The target is a CARDB domain-containing protein: MDAVIQVVVDVNAAENELYGTMSVKNLGKVPVYVDVRYIPQGKYLSSDPLHVVCDGKNIRFSGSRYNLGRGEYYKIEPGESEVSGNVELARNYLIPPGNHNCNFYMNVWATTDPVVINDDRAADFFETRSNVFNLEVNNSHYEKVYNENH

The starting minibinder: MEEIKEAEVKLTFNFKDKGKNKRPFDIEKNFVGEEGLVYAEDHLKELEEALAEKVKDPKLLKEMKESLRSGVEKAKKELKELLK

This is the structural model for those sequences.
């Protein structure tokens, strides 16, 4: 019985704002376990889950990292999903000013081994890549923040 | 052109629960280049909001917020000197 997940990244842009949602659906027949950092429930990232590539260049994560080295996992039952909040991205992935063509995706490592709940030395990890979400971003966020804090 | 390191200041906080065996609340933030100065206040507000979601004791929350602000201001000053 194969473990299978579907990973979806969706990004919404407004003038100087950039928001993302991330979701994982269990398409398989057994429970899967996914690190909570891929699917933040709040408004902010707590780690670097995304690959962001604009105009062929990787965009470095510039956000904050919380609870370093400690894994927590969602248990996702067959047919169920975990869905993030509407996560703010603009201050964490500093896309250059102006118009850019950007791709957003993530690679999720999941496991079927329930020991991850009590021990992060699990086996049977498998990787699933999300869709690649393409968006043209007109980034004025840096200049807005600069002007507010000068 | 050779690689040139940007000016960088690393800020680390380790907030431990003094009572029970709760997980430590660790934060790591790198302030890099002029962007580090420009975005510093936004990231401080983000960290304060994240703390408010996890820390319900108002006295402890206030102390942690004060510690964060103090650390961020020190990091900004240091980064500003490095950028000179």

All structures and outcomes here are computed predictions, and none has been tested experimentally.

## Variant 1: Lys22, Pro24, Asp26

If we swap the binder's Lys22 to Pro, Pro24 to Thr and Asp26 to Asn, is predicted binding stronger or weaker?

Result: Neither, so the starting design remains the parent, the best so far. Loop positions 22 and 24 hardly engage the target. Position 26 pairs with target Asn67 through its backbone, which Asn does just as Asp does.

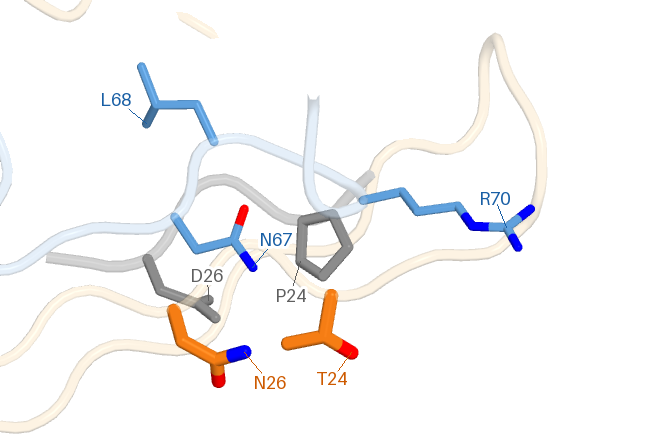
Asp26 to Asn and Pro24 to Thr near target Asn67 and Arg70, with old side chains gray, new ones orange and target residues blue. Here and below, any dashes link polar atoms that lie close in one sampled model; some don't hold up in repeat predictions, and the text doesn't count them.

## Variant 2: Val38

Does swapping Val38 to Lys compromise predicted binding?

Result: Yes, it does. On the binder's first helix, Val38 rests against target Tyr142, Val145 and Tyr146. Disturbing that hydrophobic contact may be costly in this parent, but the variant has no reliable pose to inspect.

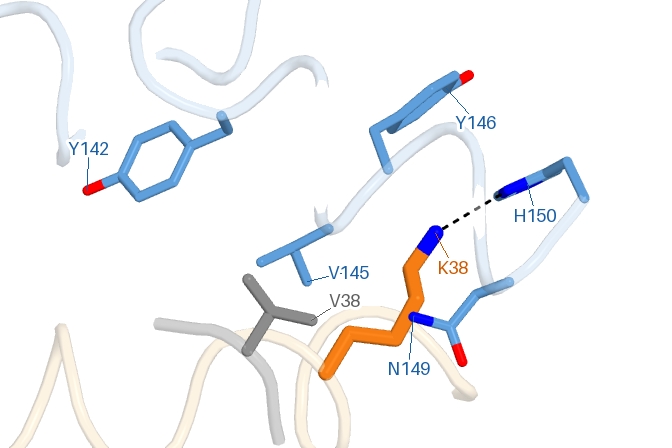
Val38 to Lys near target Tyr142, Val145 and Tyr146.

## Variant 3: Arg23, Glu49, Ala50

Is swapping Arg23 to Lys, Glu49 to Gln and Ala50 to Met a predicted improvement or regression?

Result: A regression. In the parent, Arg23 and Glu49 form salt bridges with target Glu72 and Lys43, respectively, and Ala50 touches target Tyr66. Neutral Gln cannot keep its bridge, but with an uncertain pose, no single swap can be blamed.

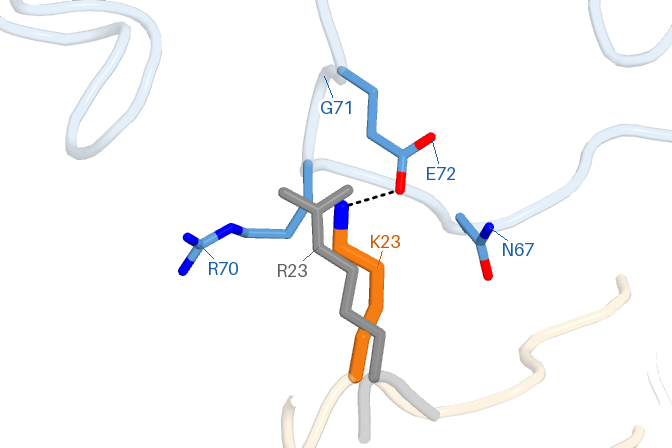
Arg23 to Lys near target Arg70 and Glu72.

## Variant 4: Glu49

Is Glu49 to Arg a predicted upgrade?

Result: No, a downgrade. This helix glutamate pairs with target Lys43 and hydrogen-bonds to target Tyr44. Arg plausibly turns attraction to the lysine into repulsion, though the variant cannot be placed confidently.

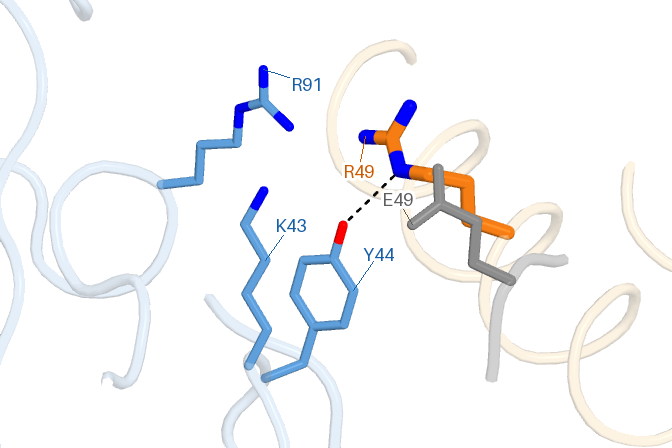
Glu49 to Arg near target Lys43 and Tyr44.

## Variant 5: Glu35

Should we expect a stronger or weaker binder from Glu35 to Tyr?

Result: Stronger in the prediction, making this the new parent. Both side chains reach from the helix to target Leu94 and Tyr142, but an aromatic ring probably suits those greasy neighbors better than a charge. Tyr also adds a hydrogen bond to the backbone of target Ile95.

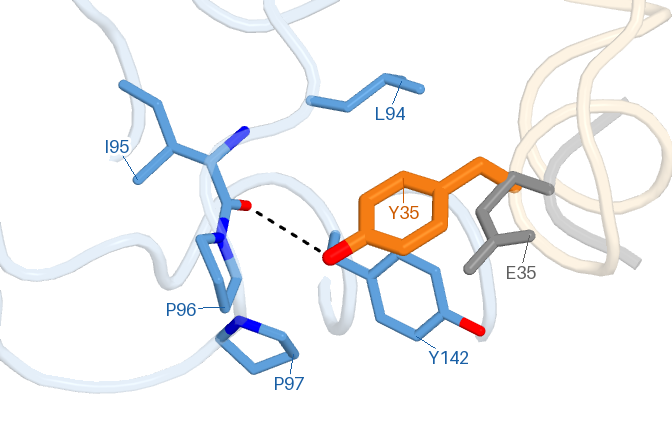
Glu35 to Tyr near target Leu94, Ile95 and Tyr142.

## Variant 6: Lys18

Does Lys18 to Glu compromise modelled binding?

Result: No, it matches the parent, which stays. Neither residue makes lasting contact with the target from this loop, which likely explains why reversing the charge matters little.

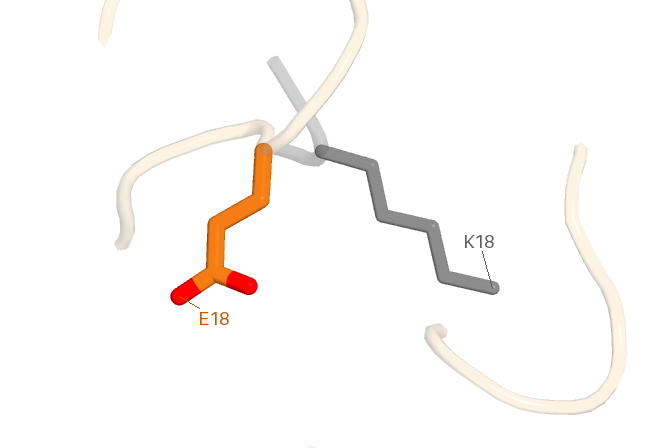
Lys18 to Glu, with no target residue close enough to draw.

## Variant 7: Lys29

For predicted binding, is Lys29 to Leu an improvement or a regression?

Result: An improvement, and it is carried forward. On the binder's second strand, Lys touches target Gly63 and Ser64 and hydrogen-bonds to the backbone of target Ser62. Leu keeps only the Ser64 contact, but the pose shifts and binder Arg23 gains a salt bridge with target Asp120. The benefit may lie in that repositioning.

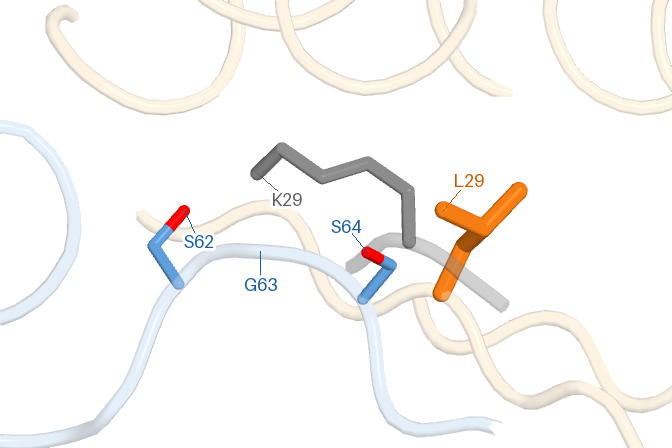
Lys29 to Leu near target Ser62, Gly63 and Ser64.

## Variant 8: Asn30, Val38, His43

Do Asn30 to Asp, Val38 to Lys and His43 to Glu add up to a predicted upgrade?

Result: Yes, a large one, and this becomes the parent. Each swap adds a salt bridge: Asp30 on the strand with target Arg65, and Lys38 and Glu43 on the helix with target Glu148 and Arg91, respectively. Where His merely rests against the target, Glu43 also hydrogen-bonds to its Ser64 and Asn92.

Matching charges probably drive the gain, though no swap can claim it alone. Lys38 fares poorly by itself in variant 2, so its value seems to depend on its surroundings.

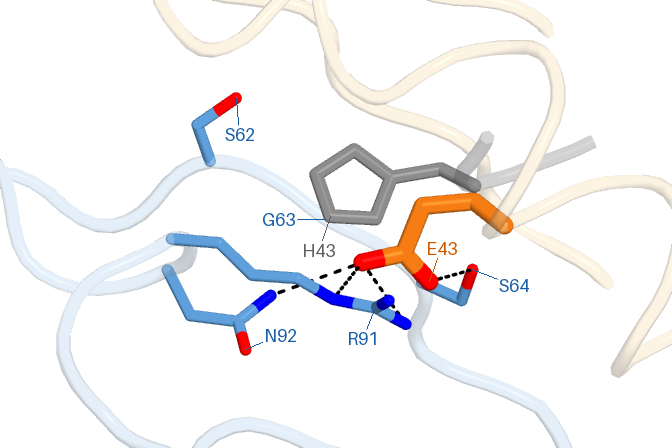
His43 to Glu near target Ser64, Arg91 and Asn92.

## Variant 9: Glu8, Leu37, Asp42

With Glu8 to Asp, Leu37 to His and Asp42 to Trp, is computed binding stronger or weaker?

Result: Far weaker. In the parent, Glu8 pairs with target Arg60, Leu37 leans on target Asn149, and Asp42 grazes target Arg91. Bulky Trp might crowd that arginine, but with three swaps and no dependable pose, this is a guess.

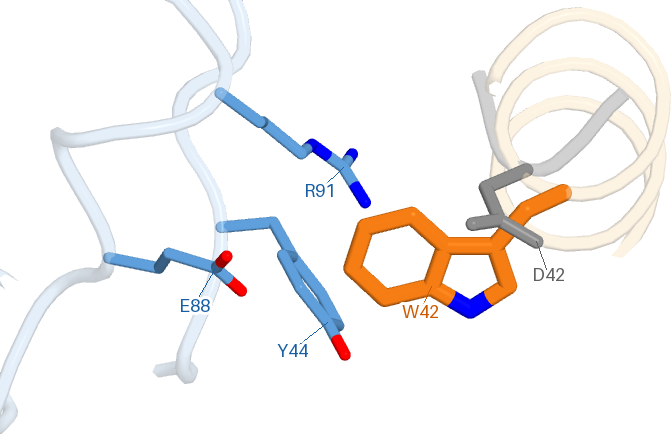
Asp42 to Trp, laid onto the parent's pose, near target Tyr44, Glu88 and Arg91.

## Variant 10: Ile4, Glu28, Asp42

Do Ile4 to Tyr, Glu28 to Ser and Asp42 to Thr compromise predicted binding?

Result: Yes. Tyr4 keeps Ile's contacts with target Pro96, Pro97 and Tyr142 and adds a hydrogen bond, while position 42 stays peripheral. Ser28 retains backbone pairing with target Arg65, but that arginine loses its salt bridges to binder positions 28 and 30, the likeliest cost.

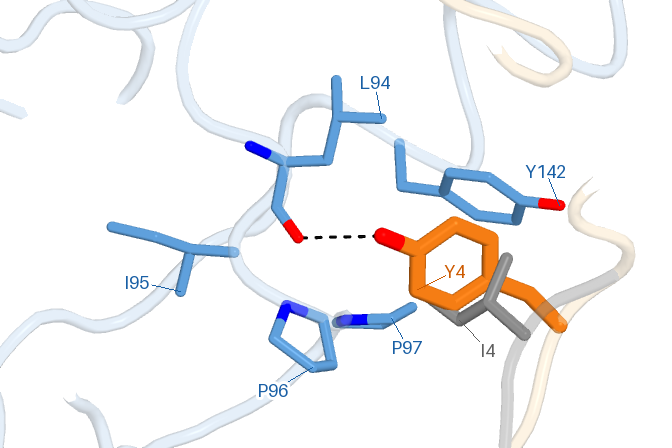
Ile4 to Tyr near target Leu94, Pro96, Pro97 and Tyr142.

## Variant 11: Lys38

Is Lys38 to Glu a modelled improvement or regression?

Result: A regression. Contact with target Val145 survives, but the salt bridge with target Glu148 gives way to two neighboring negative charges, which probably repel. Glu38 gains a hydrogen bond to target Asn149, while binder Glu34 loses its own.

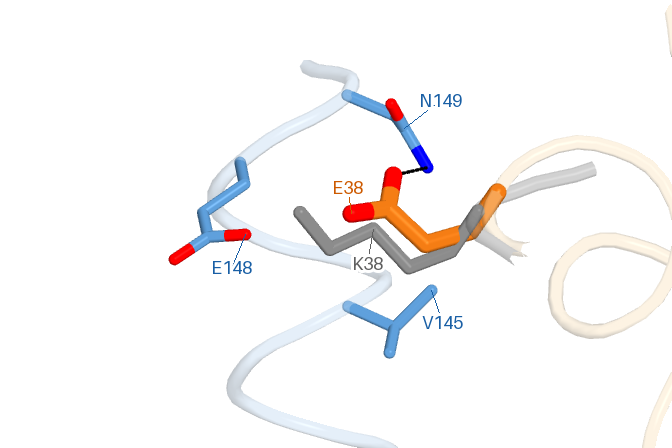
Lys38 to Glu near target Val145, Glu148 and Asn149.

## Variant 12: Leu29

Is Leu29 to Ile an expected upgrade?

Result: No, a steep downgrade. Both residues sit against target Ser64, so the contacts do not explain it. Ile branches closer to the backbone and may fit this spot less well.

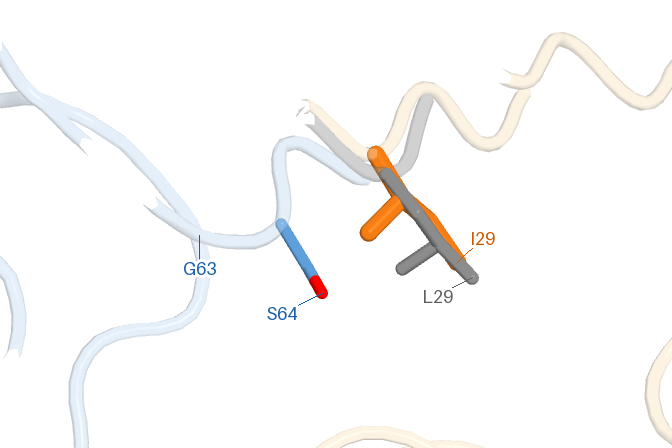
Leu29 to Ile near target Gly63 and Ser64.

## Variant 13: Glu6

Does Glu6 to Val make predicted binding stronger or weaker?

Result: Neither; it is comparable, and the parent stays. This loop position gives up a salt bridge and a hydrogen bond with target Arg60. They appear dispensable, perhaps because binder Glu8 also pairs with that arginine.

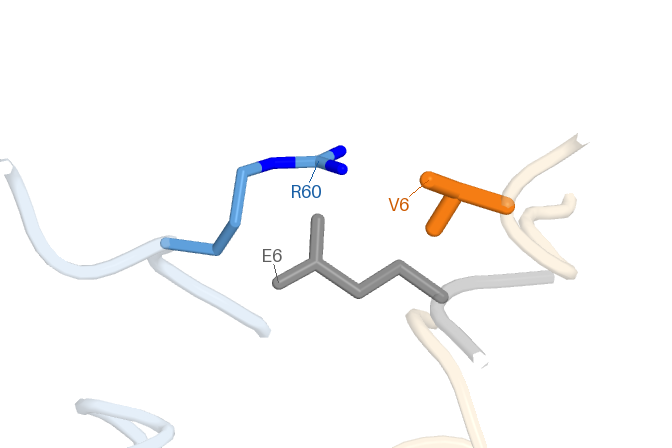
Glu6 to Val near target Arg60.

## Variant 14: Arg23, Tyr39, Glu43

Do Arg23 to Pro, Tyr39 to Asn and Glu43 to Gln compromise computed binding?

Result: Yes, severely. Pro23 settles against target Gly69, which Arg only brushes. Asn39 lacks Tyr's hydrogen bond to target His141, and Gln43 loses the salt bridge to target Arg91 and the hydrogen bonds to target Ser64 and Asn92. These helix losses are the likely cause, though neither swap is isolated.

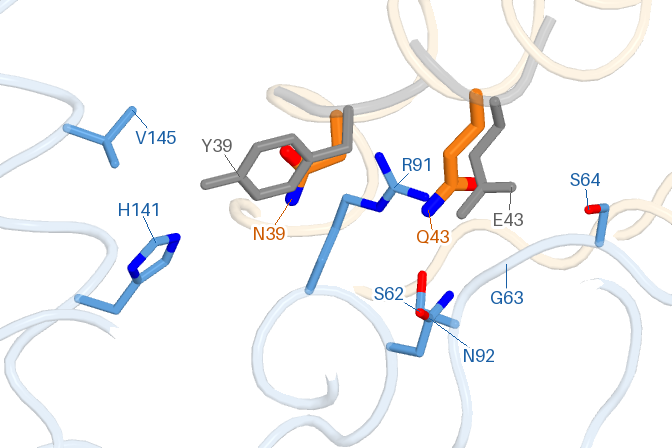
Glu43 to Gln and Tyr39 to Asn near target Ser64, Arg91, Asn92 and His141.

## Variant 15: Glu8, Glu46, Leu51

Is combining Glu8 to Asp, Glu46 to Asp and Leu51 to Phe a predicted improvement or regression?

Result: Neither; it performs on par and is not kept. The shorter acids still reach target Arg60 and Arg91. Phe51 keeps contact with target Leu68 and adds Tyr66, while binder Ile27 loses Leu68, possibly an even trade.

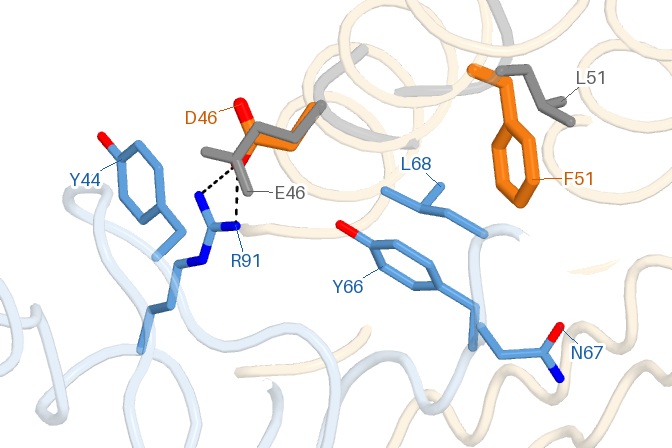
Glu46 to Asp and Leu51 to Phe near target Tyr44, Tyr66, Leu68 and Arg91.

## Variant 16: Arg23

Is Arg23 to Val a predicted upgrade?

Result: No, more of a sidegrade, and the parent stands. Arg only skims the target's loop, and Val rests on its Gly69. Binder Glu46 loses its salt bridge with target Arg91 at no evident net cost.

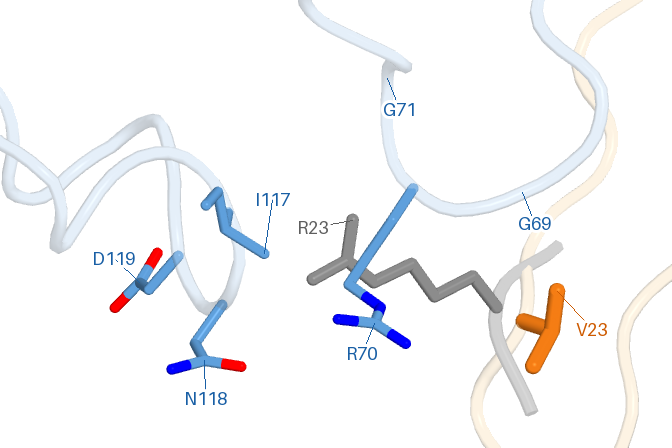
Arg23 to Val near target Gly69, Arg70 and Asp119.

## What the target wants

The best design is variant 8, predicted to bind far better than the start. It carries Lys29 to Leu, Asn30 to Asp, Glu35 to Tyr, Val38 to Lys and His43 to Glu.

Its sequence: MEEIKEAEVKLTFNFKDKGKNKRPFDIELDFVGEYGLKYAEDELKELEEALAEKVKDPKLLKEMKESLRSGVEKAKKELKELLK

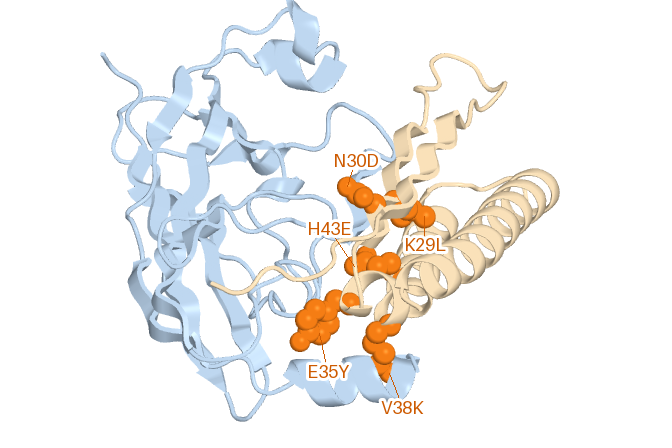
The final complex, with the target pale blue, the binder pale orange and side chains changed from the start as orange spheres.

The predictions favor a binder strand that pairs backbone to backbone with target Gly63, Arg65 and Asn67, carrying Leu at 29 and acids at 28 and 30 to meet that arginine. On the helix, they favor Tyr35 against target Leu94 and Tyr142, Tyr39 reaching target His141, and Glu43 beside target Arg91, though support for the last two and for the strand's acids comes from combined swaps. In this setting, Lys38 suits target Glu148. Nonpolar binder residues at 27, 47, 50 and 51 cover target Tyr66 and Leu68.

Binder loop positions 6, 18 and 22 to 24 appear more forgiving. The predictions argue against Ile at 29, against removing the acids that face target Arg65 or the one at 43, and against bringing like charges together, as with Glu at 38 or Arg at 49.